# Nanobody against a GNAT-family acetyltransferase from Eubacteriales: what each edit does at the interface

Target, a GNAT-family acetyltransferase from Eubacteriales: MNIERNGLTWEIFDSIRRYADMQIYEKTDIIEALKNTLYSVVIYDRKKPVAIGRIVGDGRIAFFIKDVVVHPDYRNKHVGTMVVNELLDYIESCCCENPYIGLMAMPHTEEFYEKFGFIARPTERYGAGMICLNRRKV

Starting nanobody: QVQLVETGGGLVQPGGSLRLSCTASGFTSGIFVMTWYRQAPGKQRELVAVIRLKKGYTNYTDSVRGRFTISRDNTKNMVYLQMNSLKPEDTAVYYCNVPDGESWGQGTQVTVSS

Predicted starting complex, target first:
Amino acid sequence: MNIERNGLTWEIFDSIRRYADMQIYEKTDIIEALKNTLYSVVIYDRKKPVAIGRIVGDGRIAFFIKDVVVHPDYRNKHVGTMVVNELLDYIESCCCENPYIGLMAMPHTEEFYEKFGFIARPTERYGAGMICLNRRKV
Amino acid sequence: QVQLVETGGGLVQPGGSLRLSCTASGFTSGIFVMTWYRQAPGKQRELVAVIRLKKGYTNYTDSVRGRFTISRDNTKNMVYLQMNSLKPEDTAVYYCNVPDGESWGQGTQVTVSS
């Protein structure tokens, strides 16, 4: 399998999310989001994109890992691990001494990320992750 | 298949020290991250410490920060956990693993008892 860095296109973003039965965004929104993406990774099996991941952040202090998605037919521990390793390698190449690195894990994926050293919140020291929905949900 | 062997556990008094070792073998590609976990009776396995091998970044769960040190032998895929100022709450079976590890080793028992 091959790794392409900073090669995430709207076509690949849209395609792999559809295979994974995830929320779909409009093409123009994807293009704009990718313009503001700090770093991206695409994993290929020959010519087929099978996994993606990207980072949003300031390139120094704060990094948020987004859109770690593996094609359903390739859901094994190795492909997702390749993505996360590449994202963390990028962060370590440019981060300050004590960076803030975060993500929102999908249900039942917490153990996977913990093996990379992420801490599931809340803890006694760290409060819950918080999201804001723009509709009737609080 | 990646295989992981933990050694160095034992019985110690509160305030004592132990050094655990993790030997890893059977890789098909490089190992970028190695972790220590622990599991106390009746509790879920929890992360203790992590080392990212490219630049040597480390991190720890809050309950062991300042007391435990994770380190690597630069010439081998071997990782250590130095455990100082041990407390009864640290009593557990300790495991090492890697993200692609499909199975757990037998672990090494650490018992802190007065």

Nothing here was measured at the bench: the structures and the effects on binding are all computed predictions. Residue numbers simply count along each chain as shown, so they don't follow an antibody numbering scheme.

## 1. Phe32 to Leu and Arg52 to Gln

Both edits are in the binder. Phe32, in CDR1, rests against the target's Asn85. Arg52, in CDR2, lies along Leu88 and Glu92 of the target and forms a salt bridge with Glu92.

Phe32 to Leu with Arg52 to Gln: a worse binder, by prediction. The parent stays as it was.

The model can't place the new side chains reliably, so there are no new contacts to read. A likely factor is charge: Gln is polar but neutral, so it can't replace Arg52's salt bridge. The pair was made together, so Leu32 may share the blame.

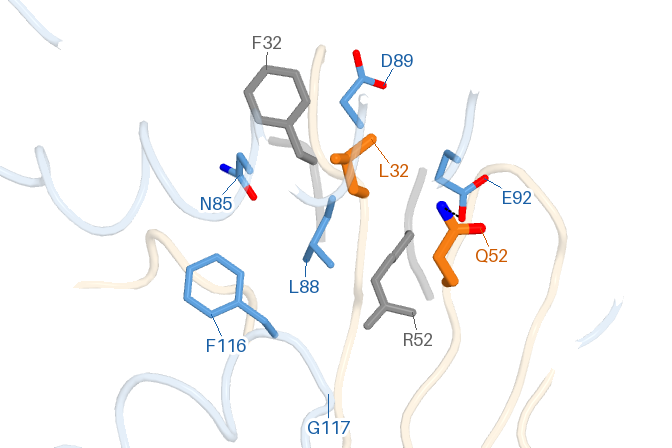
Close-up of Arg52 to Gln and Phe32 to Leu, with the old side chains in gray, the new ones in orange and target residues including Asn85, Leu88 and Glu92 in blue. Each close-up shows one of several predicted models, with close polar atoms joined by dashes; the text follows the consensus of the predictions, so the two can differ.

## 2. Val33 to Thr and Tyr57 to Phe

Val33 in CDR1 packs against the target's Phe116, and Tyr57 in CDR2 packs against its Glu92.

Once Val33 to Thr and Tyr57 to Phe are introduced, the binder becomes a tighter one, as modelled. Both edits carry forward into the parent.

Thr33 still sits on Phe116, while Phe57 keeps Glu92 and adds Cys95. Nearby, the binder's Thr35 now hydrogen-bonds to the backbone of Lys115, and Asp62 reaches Tyr126. Phe57's extra contact with Cys95 may help, since both are fairly nonpolar, but the two edits can't be separated here.

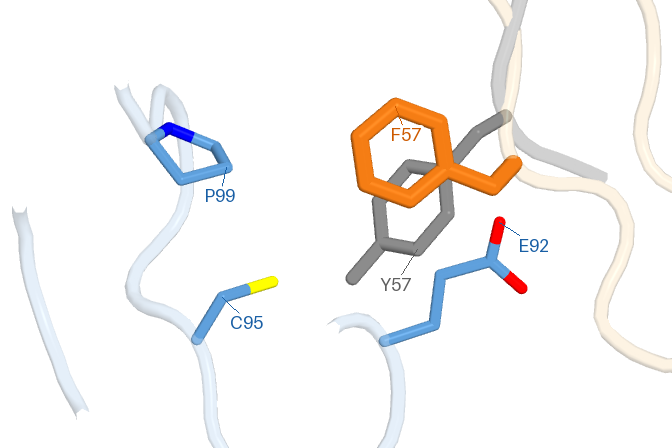
Close-up of Tyr57 to Phe beside the target's Glu92, Cys95 and Pro99.

## 3. Phe57 to Arg and Pro99 to Gly

Phe57 is the CDR2 residue just introduced, touching Glu92 and Cys95. Pro99, in CDR3, packs against the target's Lys115 and Phe116.

In this model, Phe57 to Arg plus Pro99 to Gly appears to leave the binder much worse at binding the target. Neither edit is kept.

The pose isn't reliable, so the contacts don't explain the drop. One plausible contributor is Gly99: it has no side chain to cover Lys115 and Phe116, and it makes the loop more flexible. Arg57 can't be judged from this pair.

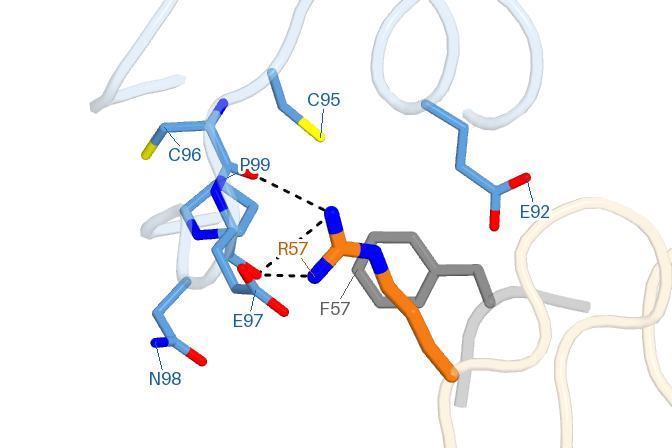
Close-up of Phe57 to Arg, with the target's Glu92, Cys95, Glu97 and Pro99 among the residues drawn.

## 4. Phe32 to Tyr and Lys55 to Tyr

Phe32 in CDR1 touches Asn85. Lys55 in CDR2 has only slight contact with the target's Glu92 and Ser93 in the current parent.

It seems that Phe32 to Tyr and Lys55 to Tyr, when placed together in the running best, are favorable to binding, at least as predicted. The parent now carries both tyrosines.

Tyr32 touches Asn85 and Asp89, and Tyr55 packs properly on Glu92 and Ser93. The whole pose shifts as well: Val50 reaches Phe116 and Asn59 bonds to the backbone of Gly117, while Leu47 and Asp62 lose their contacts. Tyr55's broad, partly polar ring probably covers this helix surface better than Lys did, though the shift blurs the credit.

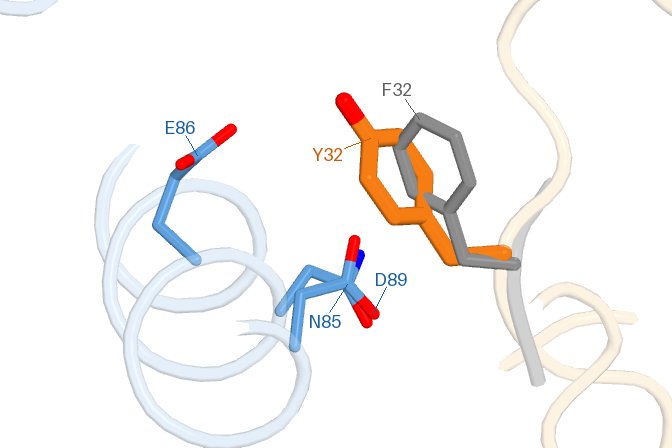
Close-up of Phe32 to Tyr near the target's Asn85, Glu86 and Asp89.

## 5. Thr35 to Arg

Thr35, in CDR1, lies close to the target's Lys115 but makes little contact with it in this parent.

The Thr35 to Arg variant's affinity probably sinks far below the running best. Thr35 stays.

Arg35 gains nothing on Lys115, and its neighbors suffer: Thr33 loses a hydrogen bond to Asn85, and both Val50 and Pro99 come away from Phe116. The likely problem is a large, positively charged side chain placed next to a lysine, which is also positive.

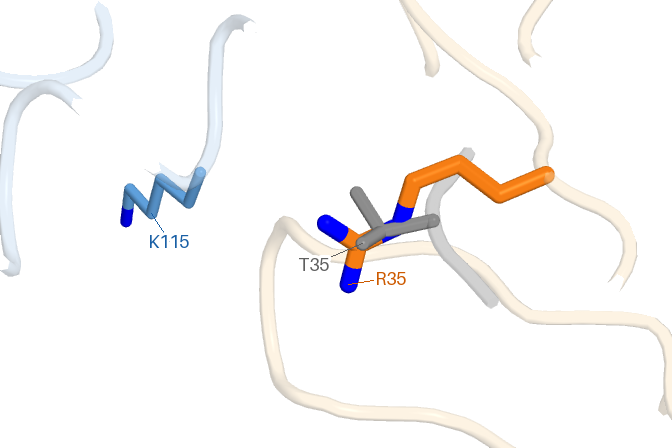
Close-up of Thr35 to Arg beside the target's Lys115.

## 6. Tyr55 to Trp and Pro99 to Gln

Tyr55 packs on Glu92 and Ser93. Pro99 packs on Lys115 and Phe116, and its backbone hydrogen-bonds to Lys115.

Per the run, Tyr55 to Trp with Pro99 to Gln appears to compromise binding. The parent is unchanged.

Trp55 looks fine on its own terms, keeping the old contacts and adding a hydrogen bond to Asp89. Gln99 keeps Phe116 but loses Lys115. Elsewhere, Lys54 and Asp62 gain polar contacts, while Tyr32, Thr33 and Arg52 each lose one. The losses around Pro99 and Arg52 may outweigh the gains, but the double edit leaves that open.

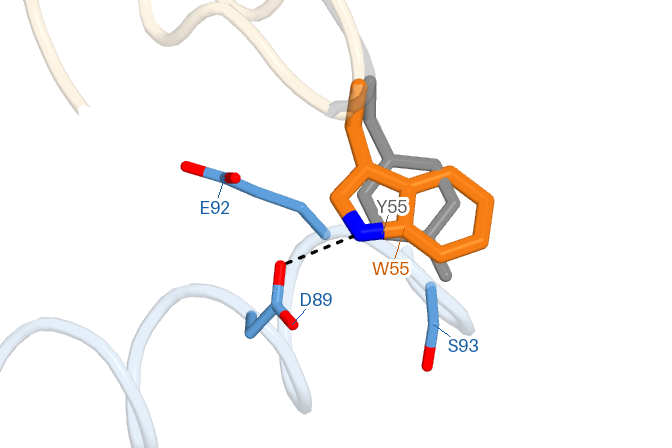
Close-up of Tyr55 to Trp against the target's Asp89, Glu92 and Ser93.

## 7. Arg52 to Gly and Tyr55 to Phe

In this parent, Arg52 is the busiest CDR2 residue: it hydrogen-bonds to Asn85 (side chain and backbone), packs on Leu88 and Glu92, and forms salt bridges with Asp89 and Glu92. Tyr55 packs on Glu92 and Ser93.

Arg52 to Gly, Tyr55 to Phe: a much worse binder, the model predicts. Both are dropped.

No trustworthy pose comes back. Gly52 has neither charge nor side chain, so all of Arg52's side-chain contacts must go, which is probably the larger loss. The cost of Phe55 alone remains unknown.

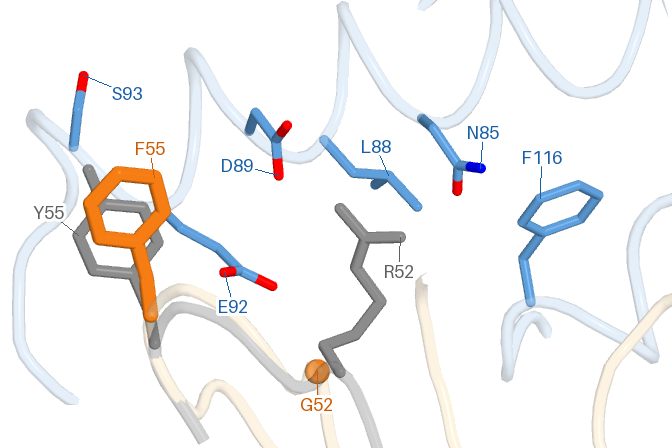
Close-up of Arg52 to Gly and Tyr55 to Phe, with the target's Asn85, Asp89, Glu92 and Ser93 among the residues drawn.

## 8. Arg52 to Glu and Tyr55 to Thr

The same two CDR2 positions change again, from the same contacts: Arg52 on Asn85, Leu88, Asp89 and Glu92, and Tyr55 on Glu92 and Ser93.

Once Arg52 to Glu and Tyr55 to Thr are introduced, the binder becomes a far weaker one, by prediction. The parent keeps Arg52 and Tyr55.

Again the model settles on no dependable pose. Charge offers a simple explanation: Glu52 would put a negative group beside the target's own acids, Asp89 and Glu92. Thr55 is also much smaller than Tyr, so it may add to the loss.

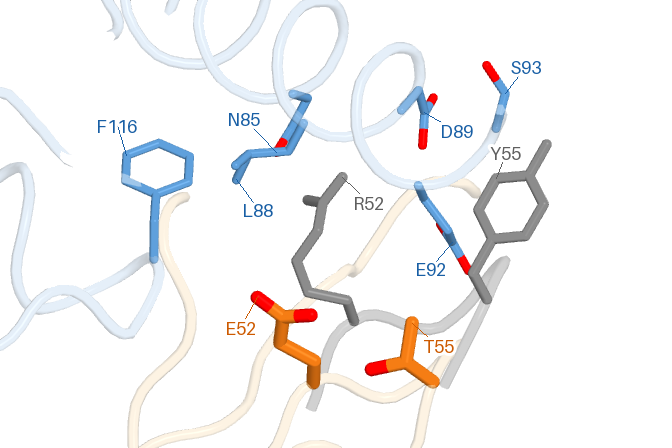
Close-up of Arg52 to Glu and Tyr55 to Thr around the target's Asn85, Asp89, Glu92 and Ser93.

## 9. Phe57 to Leu

Phe57 in CDR2 now packs on the target's Glu92, Cys95 and Pro99.

In this model, Phe57 to Leu appears to leave the binder worse at binding the target. Phe57 remains.

Leu57 holds on to Glu92 but no longer reaches Cys95 or Pro99, and Thr33 loses its hydrogen bond to Asn85. Leu is smaller than Phe and has no ring, so it probably covers less of this patch.

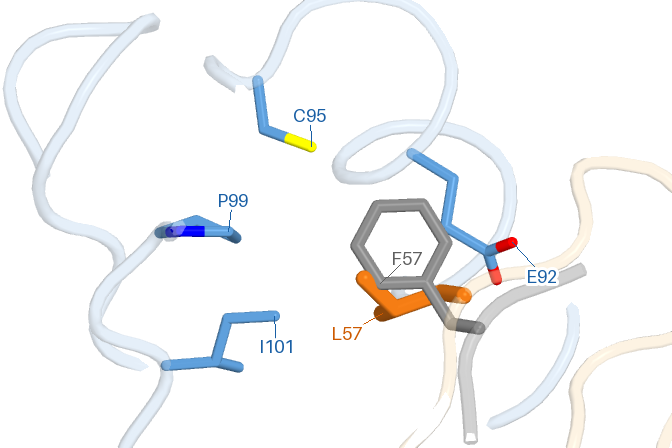
Close-up of Phe57 to Leu near the target's Glu92, Cys95, Pro99 and Ile101.

## 10. Phe57 to Arg and Asn59 to Thr

Phe57 has the same three contacts as before. Asn59, further along CDR2, packs on Gly117 and hydrogen-bonds to its backbone.

It seems that Phe57 to Arg with Asn59 to Thr, when placed in the running best, is favorable to binding in the predictions. Both edits join the parent.

On contact count this is a surprise: Arg57 touches only Glu92, and Thr59 keeps its packing on Gly117 but not the hydrogen bond. Charge may make up for it, since Arg57 is positive and Glu92 negative. The result also suggests that Arg57 wasn't the main fault in step 3, although the parent has changed since then.

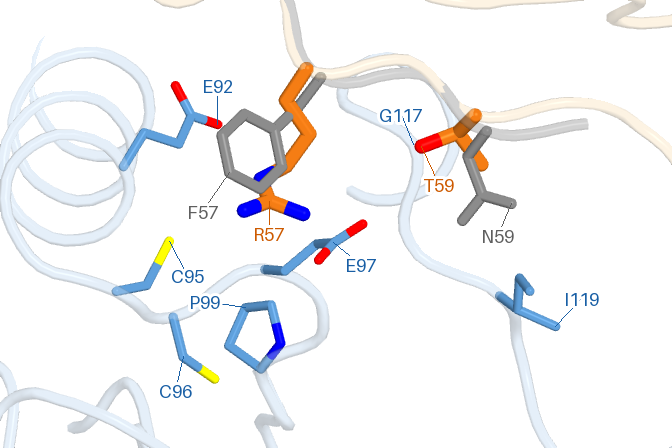
Close-up of Phe57 to Arg and Asn59 to Thr, with the target's Glu92, Glu97 and Gly117 among the residues drawn.

## 11. Tyr32 to Gly

Tyr32 in CDR1 packs on Asn85 and Asp89 and hydrogen-bonds to Glu86.

The Tyr32 to Gly variant's affinity probably rises above the running best. Gly32 goes into the parent.

Gly32 itself hardly meets Asn85. The gains come from its neighbors: Thr33 now packs on Phe116 and Lys54 on Asp89. Perhaps removing the bulky ring gives those residues room to settle.

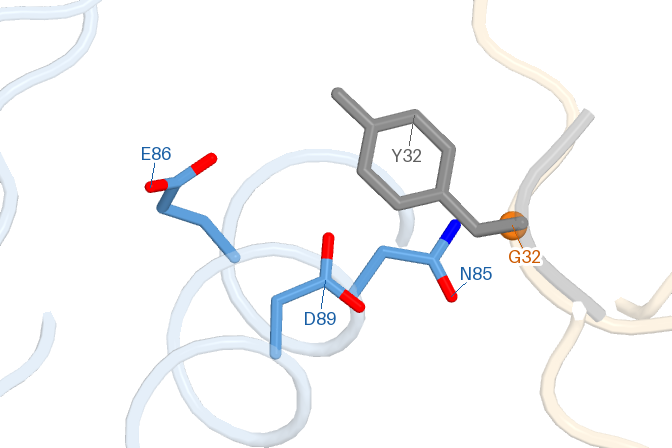
Close-up of Tyr32 to Gly by the target's Asn85, Glu86 and Asp89.

## 12. Val50 to Thr and Arg52 to Tyr

Val50, in CDR2, packs on Phe116 and Gly117. Arg52 still has its full set of contacts with Asn85, Leu88, Asp89 and Glu92.

Per the run, Val50 to Thr and Arg52 to Tyr together appear to compromise binding severely. The parent keeps both original residues.

The pose is unreliable once more. Tyr52 is large but uncharged, so it can't form Arg52's salt bridges, which is the likeliest reason. Thr50 is more polar than Val against Phe116, but its share can't be isolated.

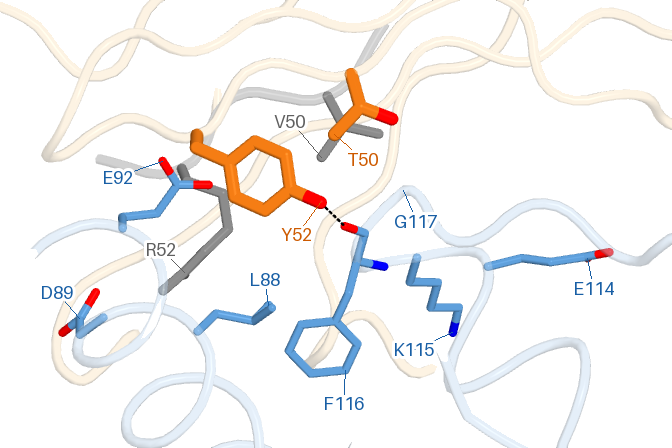
Close-up of Arg52 to Tyr and Val50 to Thr, with the target's Asp89, Glu92, Phe116 and Gly117 among the residues drawn.

## 13. Gly32 to Phe

Gly32 barely meets Asn85. This edit puts back the starting design's residue, now in a changed setting.

Gly32 to Phe: a worse binder, according to the model. Gly32 stays.

Phe32 does pack on Asn85 and Asp89, and Arg57 and Thr59 each gain a hydrogen bond to the target's backbone, at Glu97 and Gly117. What disappears is Thr33's packing on Phe116. As in step 11, bulk at position 32 seems to cost more through its neighbors than it earns directly.

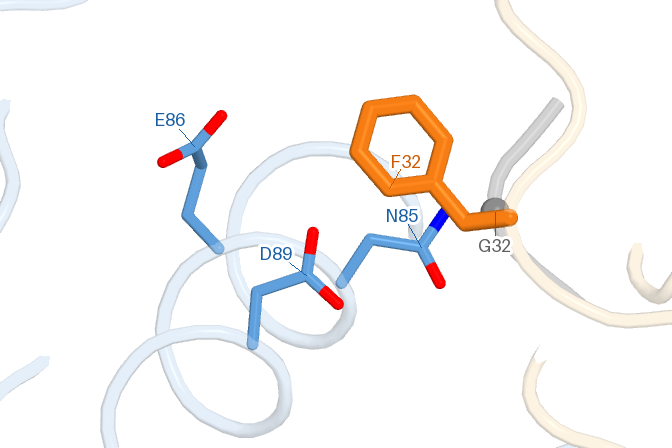
Close-up of Gly32 to Phe by the target's Asn85, Glu86 and Asp89.

## 14. Thr35 to Gln and Glu102 to Asp

Thr35 hydrogen-bonds to the backbone of Lys115. Glu102, in CDR3, has no lasting contact with the target.

Once Thr35 to Gln and Glu102 to Asp are introduced, the binder becomes neither tighter nor weaker, as far as the model can tell. The parent isn't replaced.

Gln35 keeps the hydrogen bond and adds some packing on Lys115, while Asp102 is as detached as Glu102 was. Unlike Arg in step 5, Gln is neutral, which probably explains why Lys115 tolerates it.

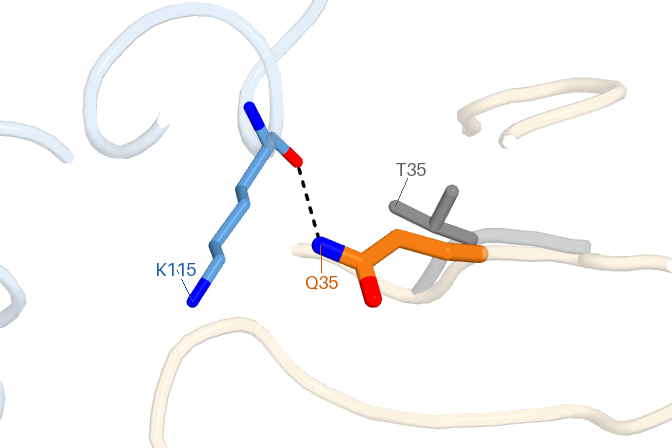
Close-up of Thr35 to Gln beside the target's Lys115.

## 15. Tyr55 to Lys and Asp100 to Leu

Tyr55 now packs on Asp89, Glu92 and Ser93. Asp100, in CDR3, packs on His78 and Thr81 and hydrogen-bonds to His78.

In this model, Tyr55 to Lys with Asp100 to Leu appears to leave the binder far worse at binding the target. Neither is adopted.

Lys55 keeps only Glu92, and Lys54 loses Asp89. Leu100 still packs on His78 and Thr81, but the hydrogen bond is gone, as expected for a nonpolar side chain. Both changes probably hurt, in unknown proportion.

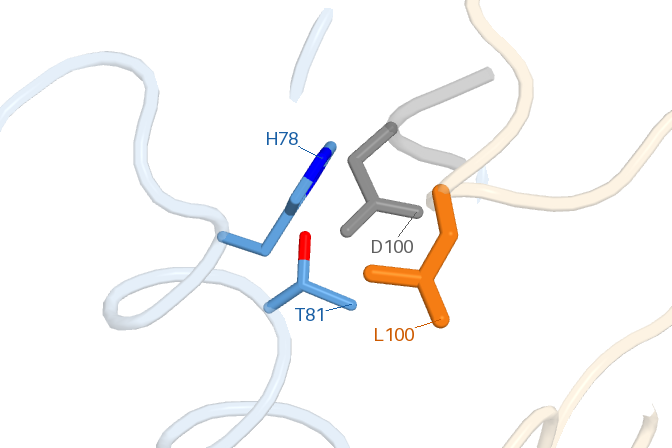
Close-up of Asp100 to Leu beside the target's His78 and Thr81.

## 16. Tyr55 to Gly

Tyr55 has the same contacts as in the previous step, and this time it changes alone.

It seems that Tyr55 to Gly, when placed in the running best, is unfavorable to binding, again by prediction. Tyr55 stays.

Gly55 barely grazes Glu92, and Arg57 loses its packing there too. Thr59 gains a hydrogen bond to the backbone of Gly117, apparently too little to compensate. The simplest reading is that the ring's contact surface matters.

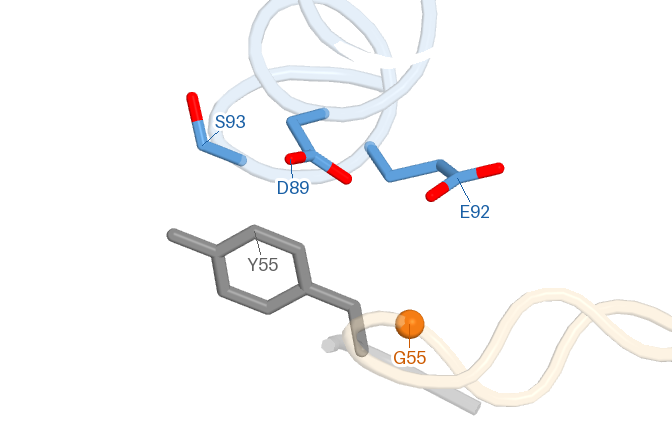
Close-up of Tyr55 to Gly by the target's Asp89, Glu92 and Ser93.

## Where the design ends up

The best design is the one from step 11. It differs from the start by Phe32 to Gly, Val33 to Thr, Lys55 to Tyr, Tyr57 to Arg and Asn59 to Thr, and is predicted to bind far better.

Final nanobody: QVQLVETGGGLVQPGGSLRLSCTASGFTSGIGTMTWYRQAPGKQRELVAVIRLKYGRTTYTDSVRGRFTISRDNTKNMVYLQMNSLKPEDTAVYYCNVPDGESWGQGTQVTVSS

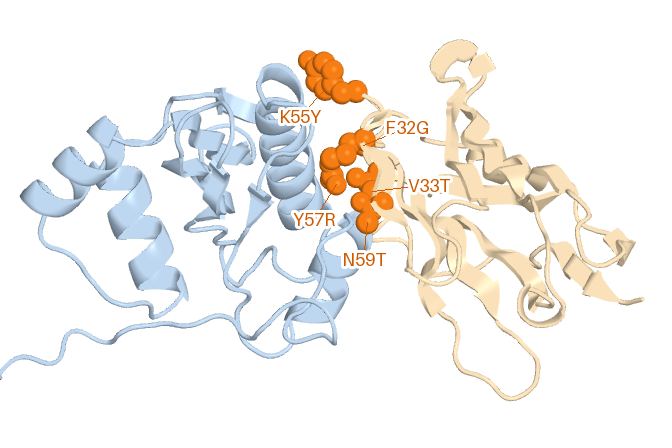
The whole final complex, with the target in pale blue, the binder in pale orange and the side chains that differ from the start as orange spheres.

## What this target wants from a binder

The predictions favor a CDR2 that answers the acidic helix face around Asp89 and Glu92. Position 52 wants Arg: Gln, Gly, Glu and Tyr all came out worse, though always alongside a second edit. Position 55 wants a broad aromatic, and Tyr is the safest choice; losing it alone is costly, while Trp was only tried with a change at Pro99. At 57, Arg suits Glu92, Phe also served well, and Leu fell short.

Around Lys115, Phe116 and Gly117, the model prefers compact, mostly uncharged residues: Thr at 33, Thr or Gln at 35, Val at 50, Thr at 59 and Pro at 99. Avoid a positive charge at 35. The cases for Val50 and Pro99 rest on paired edits, so hold them more loosely. In CDR3, Asp100 looks worth keeping for His78, with the same caution.

Finally, keep position 32 small. A side chain there can touch more of the target and still be predicted to bind less well, so judge an edit by what its neighbors lose as well as by what it gains.